The target is a bacterial VOC domain-containing protein.

Target sequence: MQLDHITIRTSNLPKARAFFLEVFPDLKERPRPKAIERVPGHWLYAGEEPIVHLISSFGGRLDQGGEAWDHIGFRLDDYAGFRDRLERLQIPYAPMDIPELDERRLFFRTPGGPLIEAVFRETHNKEEM

Starting nanobody, numbered sequentially: EVQLVESGGGLVQAGESLRLSCAASGSIILLSNFGWYRQPPGKQREGVAAINSNGKIAYAESVKGRFAISKANAKNTVYLQMNSLRPEDTAVYYCKVEIAYFGYWGQGTQVTVSS

Folding the sequences together gives this model.
Amino acid sequence: MQLDHITIRTSNLPKARAFFLEVFPDLKERPRPKAIERVPGHWLYAGEEPIVHLISSFGGRLDQGGEAWDHIGFRLDDYAGFRDRLERLQIPYAPMDIPELDERRLFFRTPGGPLIEAVFRETHNKEEM
Amino acid sequence: EVQLVESGGGLVQAGESLRLSCAASGSIILLSNFGWYRQPPGKQREGVAAINSNGKIAYAESVKGRFAISKANAKNTVYLQMNSLRPEDTAVYYCKVEIAYFGYWGQGTQVTVSS
Repeated sequence: MQLDHITIRTSNLPKARAFFLEVFPDLKERPRPKAIERVPGHWLYAGEEPIVHLISSFGGRLDQGGEAWDHIGFRLDDYAGFRDRLERLQIPYAPMDIPELDERRLFFRTPGGPLIEAVFRETHNKEEM
Repeated sequence: EVQLVESGGGLVQAGESLRLSCAASGSIILLSNFGWYRQPPGKQREGVAAINSNGKIAYAESVKGRFAISKANAKNTVYLQMNSLRPEDTAVYYCKVEIAYFGYWGQGTQVTVSS
């Protein structure tokens, strides 16, 4: 199990982007998958991994709490086993796959509300390789 | 795919009430944040009321005490009870569902409040 990424939700997407790129010069922006483009945002890469995700909180502001961490992503193996465990524990979850990345994802919340994303890159090493 | 269907809009007189409904397809409502937004004629879309996945509610100052947001998880439906309506509440009302990278808007329902 590895930490895959953090996601920050912000009402000022250009300012947040500029902050991360200026403070962390090793971060580089690359295009996001089309599957997630409905919410404006940026993916910031350290090498080949998009470790920082920025997403917009949309239009007029209602909450007074401002911007915060949206969720944390973990990279895991065994999608079916993980899903079966969530079901046994009676934890509600939503599958949200990203076909462009050949990835399967499960979203669920802690009891206190923080959102978690489980990311499964169940790409087989080809056994003939 | 998530689809959102608003209903309950219409023409009413000032001081009357309306209840808007937003029915969501799919089972993501338990994990999602919901919001009601409105776009008055010739103005930008603005937030009206929101309810997060934990049931925490927020309102725009202009509607506090008059509007109430609620949700029925078993029906995948979010409601906006609008009481003591004023002409300035005239707008197209939209519901929005949001989780992580995914955000979905309904097509909107017209509310018109005549004096």

All structures and outcomes here come from computed predictions, not from measurements.

With Y101R/F102R applied, binding to the target is presumably much reduced. In the starting binder's CDR3, Y101 hydrogen-bonds to target H5 and E117, while F102 lies against target I36, M96 and F107. The double arginine variant has no reliable pose. Two positive charges likely suit this partly hydrophobic site poorly, though the mutations cannot be judged separately.

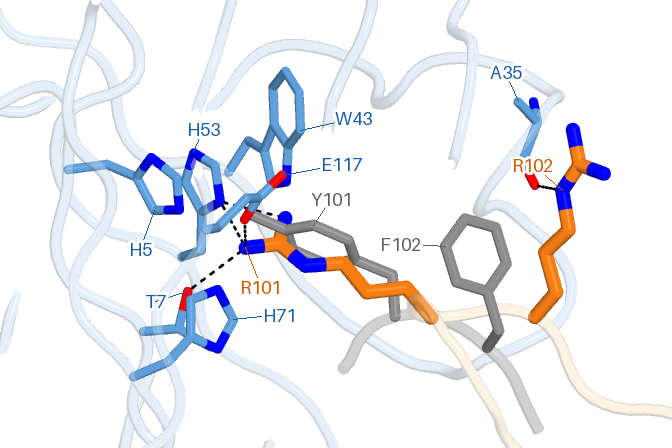
Y101R/F102R near target H5, W43, H53, H71 and E117, with old side chains gray, new ones orange and target residues blue. In every panel, a dashed line is a polar contact in that particular model; only those that persist from model to model count as bonds in the text.

For the A58F variant, binding probably improves. The CDR2 alanine touches target L62, whereas phenylalanine reaches both L62 and D63. The broader contact may outweigh the loss of packing between binder I99 and target M96. This variant becomes the current lead.

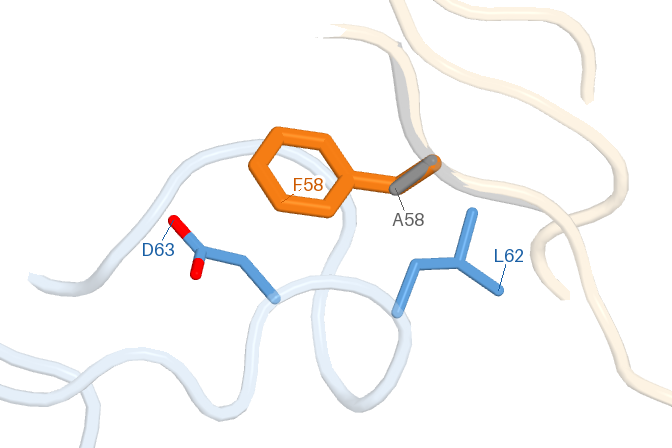
A58F beside target L62 and D63, with the old binder laid onto the new pose.

When A100P/Y104T is applied, contact with the target should weaken sharply. In CDR3, A100 makes a backbone hydrogen bond to target R9, and Y104 rests on target M96. Proline may distort the loop and threonine offers less surface, but the variant cannot be placed confidently enough to tell.

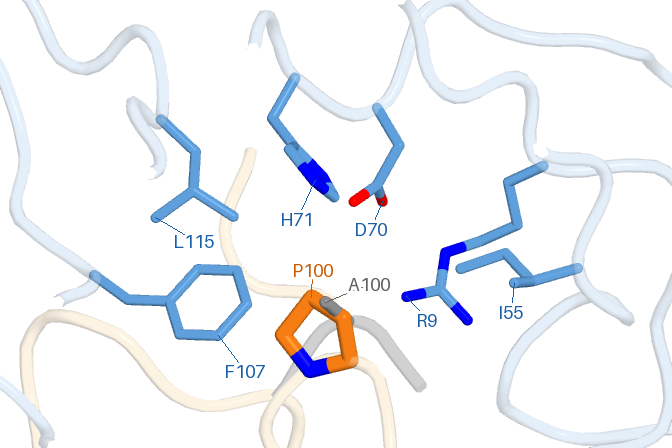
A100P near target R9, D70, H71 and F107.

When you put G35W into the binder, predicted affinity falls. The CDR1 glycine only grazes target F58. Tryptophan packs against that ring, but binder A50 loses its own contact with it, suggesting that the added bulk displaces existing packing.

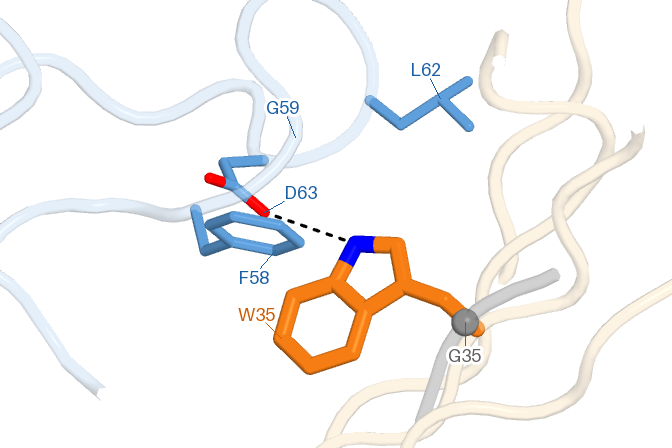
G35W near target F58, G59, L62 and D63.

For I28W/E98L, the predicted direction of binding is downward. I28 in CDR1 brushes target M96, while E98 in CDR3 forms a salt bridge with target R9 and touches V39 and F58. Leucine cannot keep that charge pair, a plausible cost, although no dependable pose emerges and the tryptophan may also contribute.

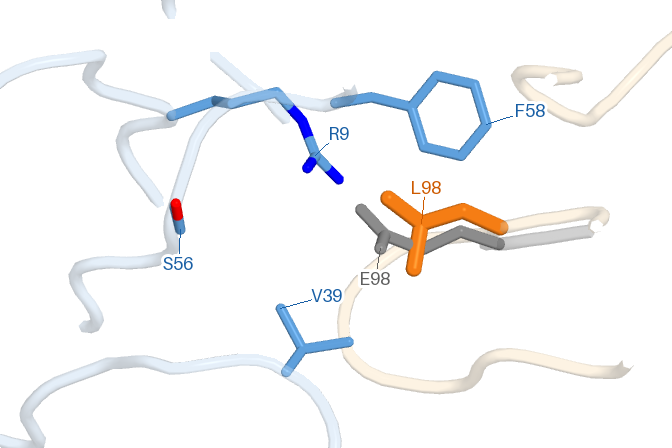
E98L near target R9, V39, S56 and F58.

The binder with L30V is expected to match the current lead. Either side chain at this CDR1 position sits against target P92, so a shorter hydrophobic group seems sufficient. The mutation is not kept.

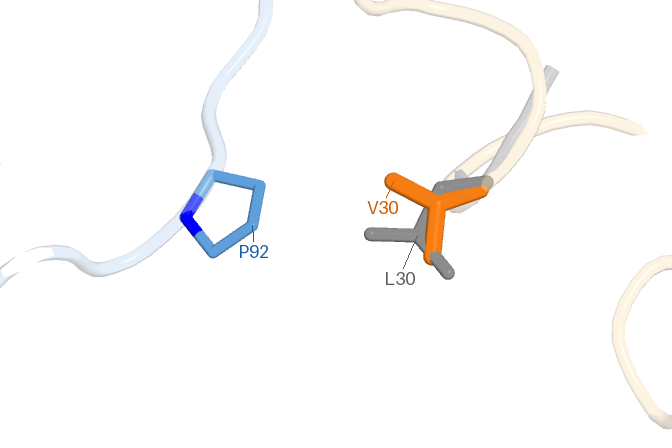
L30V beside target P92.

With Y59E applied, binding is presumably reduced. This CDR2 residue hardly meets target L62 before or after, so its own contacts do not explain the result. Binder I99 loses contact with target L115, which hints at an indirect effect.

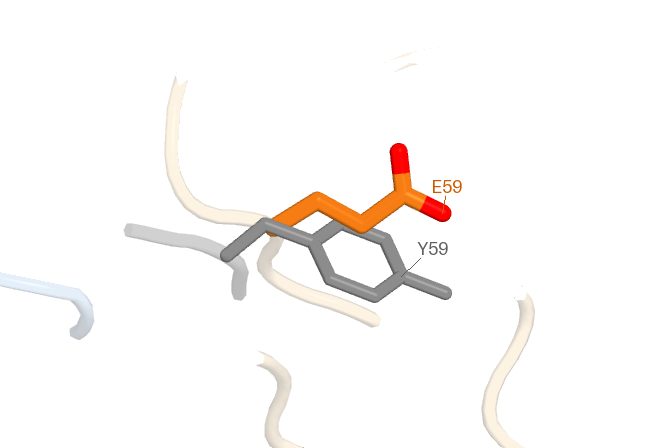
Y59E, with no target residue close enough to be drawn.

For the A100G variant, binding probably improves. Glycine gives up packing against target F107 but keeps the backbone hydrogen bond to R9. Next door, binder Y101 trades contact with target I55 for W43. Removing the methyl group may let CDR3 settle more comfortably. A100G joins A58F in the current lead.

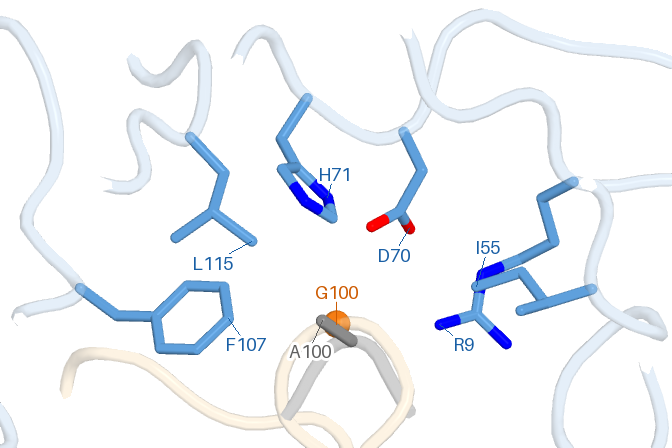
A100G near target R9, I55, H71 and F107.

When G103A is applied, binding should persist about unchanged. Both residues at this CDR3 position only skim target R38 and V39. Elsewhere, binder L31 gains contact with target F108 and binder Y101 with target I55, while framework Y37 loses its hydrogen bond and packing with target G59. These shifts may cancel, and G103 stays.

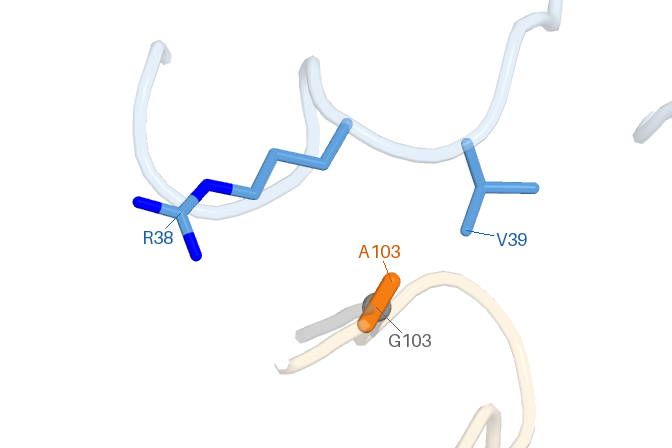
G103A beside target R38 and V39.

When you put Y101E into the binder, predicted affinity rises. In the current lead, the tyrosine hydrogen-bonds to target R105 and E117 and lies among I36, W43, H53 and H71. Glutamate instead hydrogen-bonds to target W43 and H53 while touching I36, H53 and I55. A carboxylate is a good acceptor for ring NH groups, which may offset the like charge of nearby target E117. Binder K96 also gains a hydrogen bond to the target R38 backbone, and binder F102 reaches target R105. Y101E is carried forward.

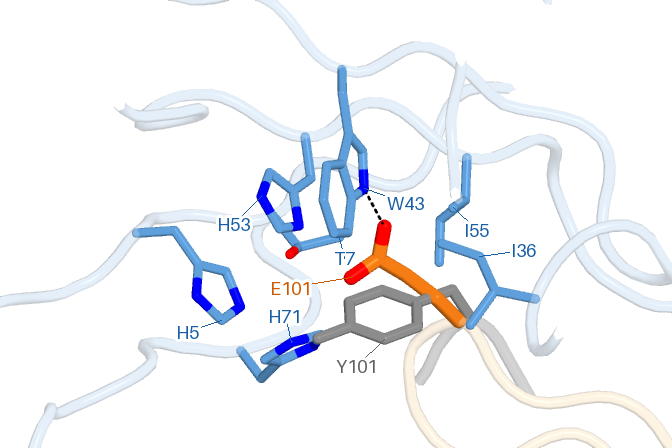
Y101E among target I36, W43, H53, I55 and H71.

For Y59V/I99S, predicted binding heads steeply downward. Binder position 59 remains at the fringe of target L62. In CDR3, I99 packs against target F107 and L115, whereas the small, polar serine scarcely reaches M96 and F107. Lost hydrophobic packing is a reasonable explanation, but neither mutation is tested alone.

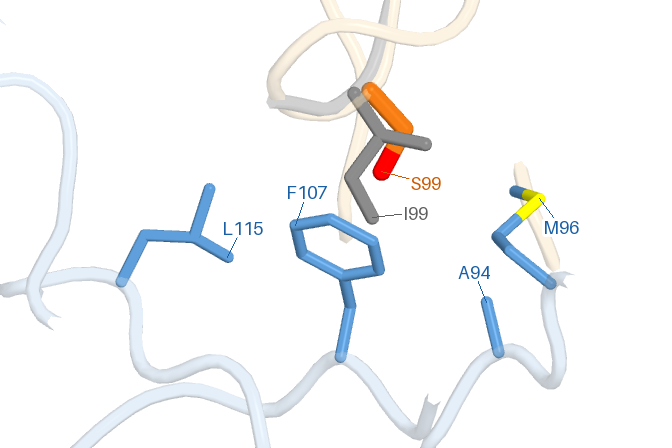
I99S near target A94, M96, F107 and L115.

The binder with F34A is predicted to perform about as well as the current lead. This CDR1 residue makes only glancing contact with target F58 either way, so its ring appears to add little to the interface. The current lead is unchanged.

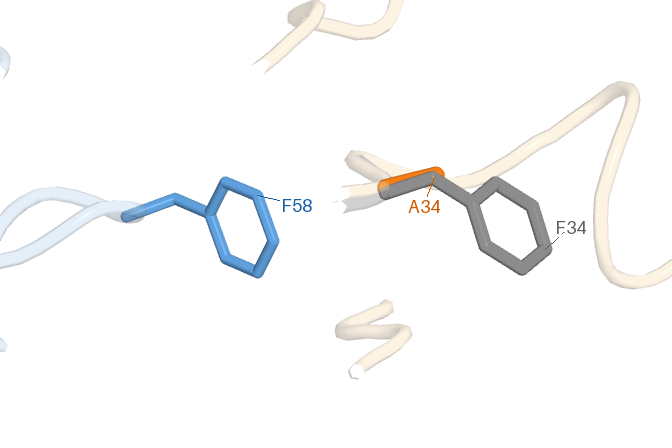
F34A near target F58.

With L31A/G103P applied, binding is presumably greatly reduced. L31 in CDR1 nestles against target Y93, A94 and R109; alanine keeps only the backbone hydrogen bond to R109. In CDR3, proline touches target V39 but lacks the glycine's backbone hydrogen bond to R38. Neighboring CDR1 contacts rearrange, and binder S53 loses its hydrogen bond to target R109. Either mutation, or both, could be responsible.

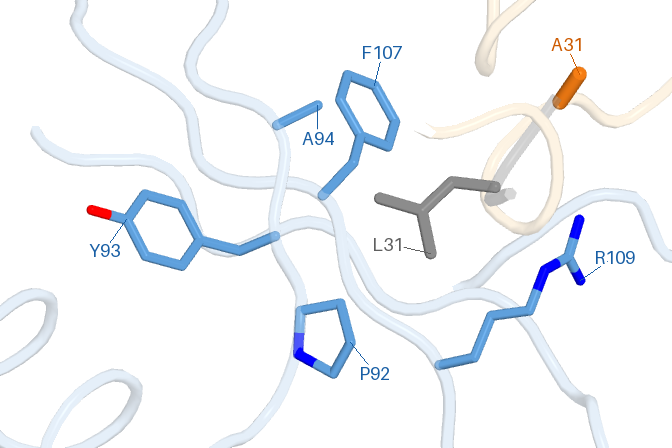
L31A near target P92, Y93, A94 and R109.

For the E98Q/G100E variant, binding probably deteriorates severely. Both original residues engage target R9, E98 through its salt bridge and G100 through its backbone. Glutamine removes the charge at 98, and glutamate adds bulk and charge where glycine already fares better than alanine. With no trustworthy pose, these remain possible causes only.

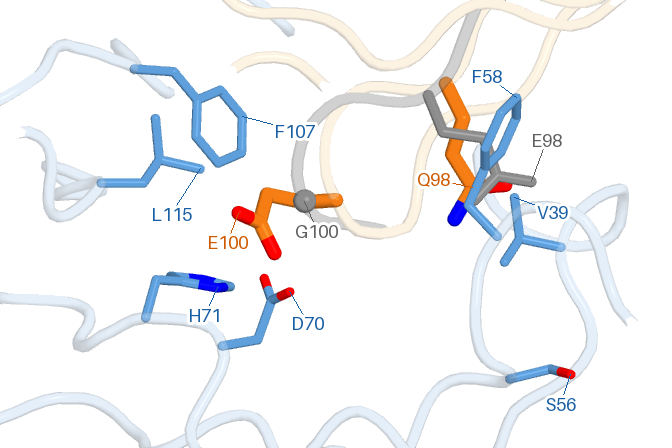
E98Q/G100E near target V39, F58, D70, H71 and F107.

When E101L is applied, contact with the target should weaken greatly. Leucine still fits against target I36, W43, H53 and I55, but its side chain cannot hydrogen-bond to W43 or H53. Binder G100 also loses its bond to target R9. Since both tyrosine and glutamate make hydrogen bonds here, packing alone seems insufficient.

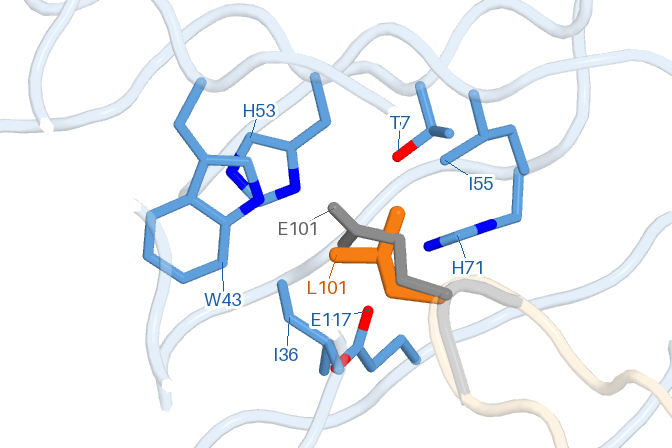
E101L among target I36, W43, H53, I55 and E117.

The binder with G103A, now alongside E101, is expected to match the current lead. Alanine preserves the backbone hydrogen bond to target R38 and adds packing there, but binder K96 loses its bond to the same residue. The trade appears even, and the mutation is left out.

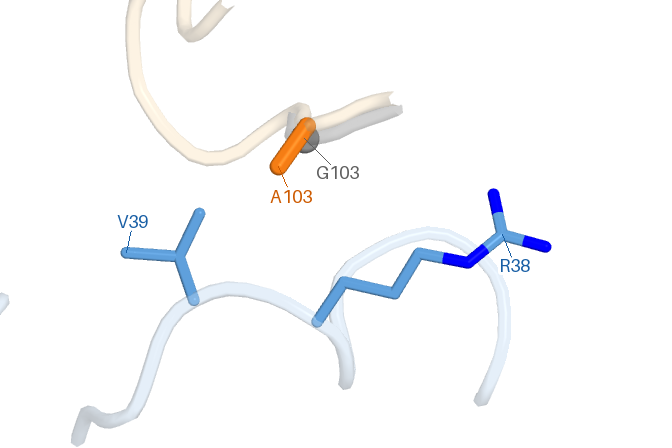
G103A next to target R38 and V39.

With F34A/Y104H applied, binding is presumably enhanced. Binder position 34 still only grazes target F58, and histidine in CDR3 rests on target M96 as tyrosine does. F34A alone makes little difference on this same lead, which points to Y104H or to the combination, though the contacts do not explain the gain. Both mutations are kept.

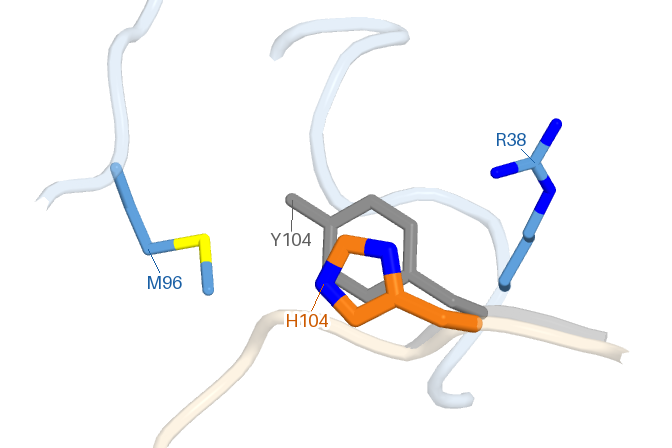
Y104H near target R38 and M96.

The best design overall carries F34A/A58F/A100G/Y101E/Y104H. It has a confidently modelled interface and is predicted to bind far better than the starting nanobody.

Final sequence: EVQLVESGGGLVQAGESLRLSCAASGSIILLSNAGWYRQPPGKQREGVAAINSNGKIFYAESVKGRFAISKANAKNTVYLQMNSLRPEDTAVYYCKVEIGEFGHWGQGTQVTVSS

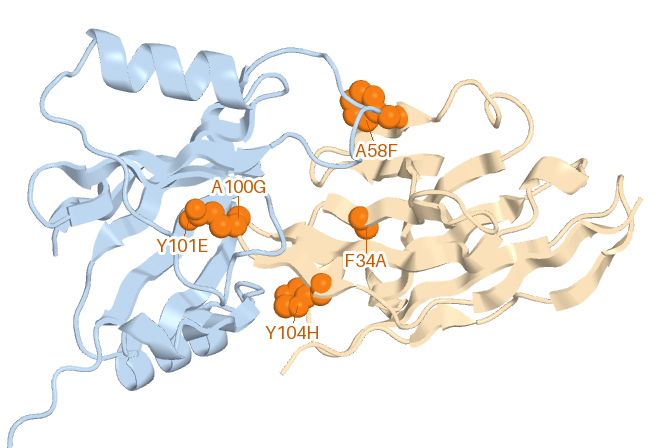
The final complex, with the target pale blue, the binder pale orange and side chains that differ from the start as orange spheres.

The predictions favor an interface built around the binder's CDR3. They support an acidic residue at 98 facing target R9, a hydrophobic one at 99 against target F107 and L115, and glycine at 100 with its backbone bonded to R9. Position 101 does best with glutamate, hydrogen-bonded to target W43 and H53. Beside it, aromatic F102 covers target I36, M96, I98 and F107, and H104 meets M96. The evidence for 98, 99 and 102 is less direct, since it comes from paired mutations.

Outside CDR3, the favored binder places phenylalanine at 58 against target L62 and D63, and keeps L31 against target Y93, A94 and R109. Valine at binder position 30 and alanine at 34 or 103 are tolerated. The predictions disfavor tryptophan at 35, glutamate at 59 and a purely hydrophobic leucine at 101, along with the combinations that put arginine or proline into CDR3, remove the charge at 98 or shrink the hydrophobic residues at 31 and 99.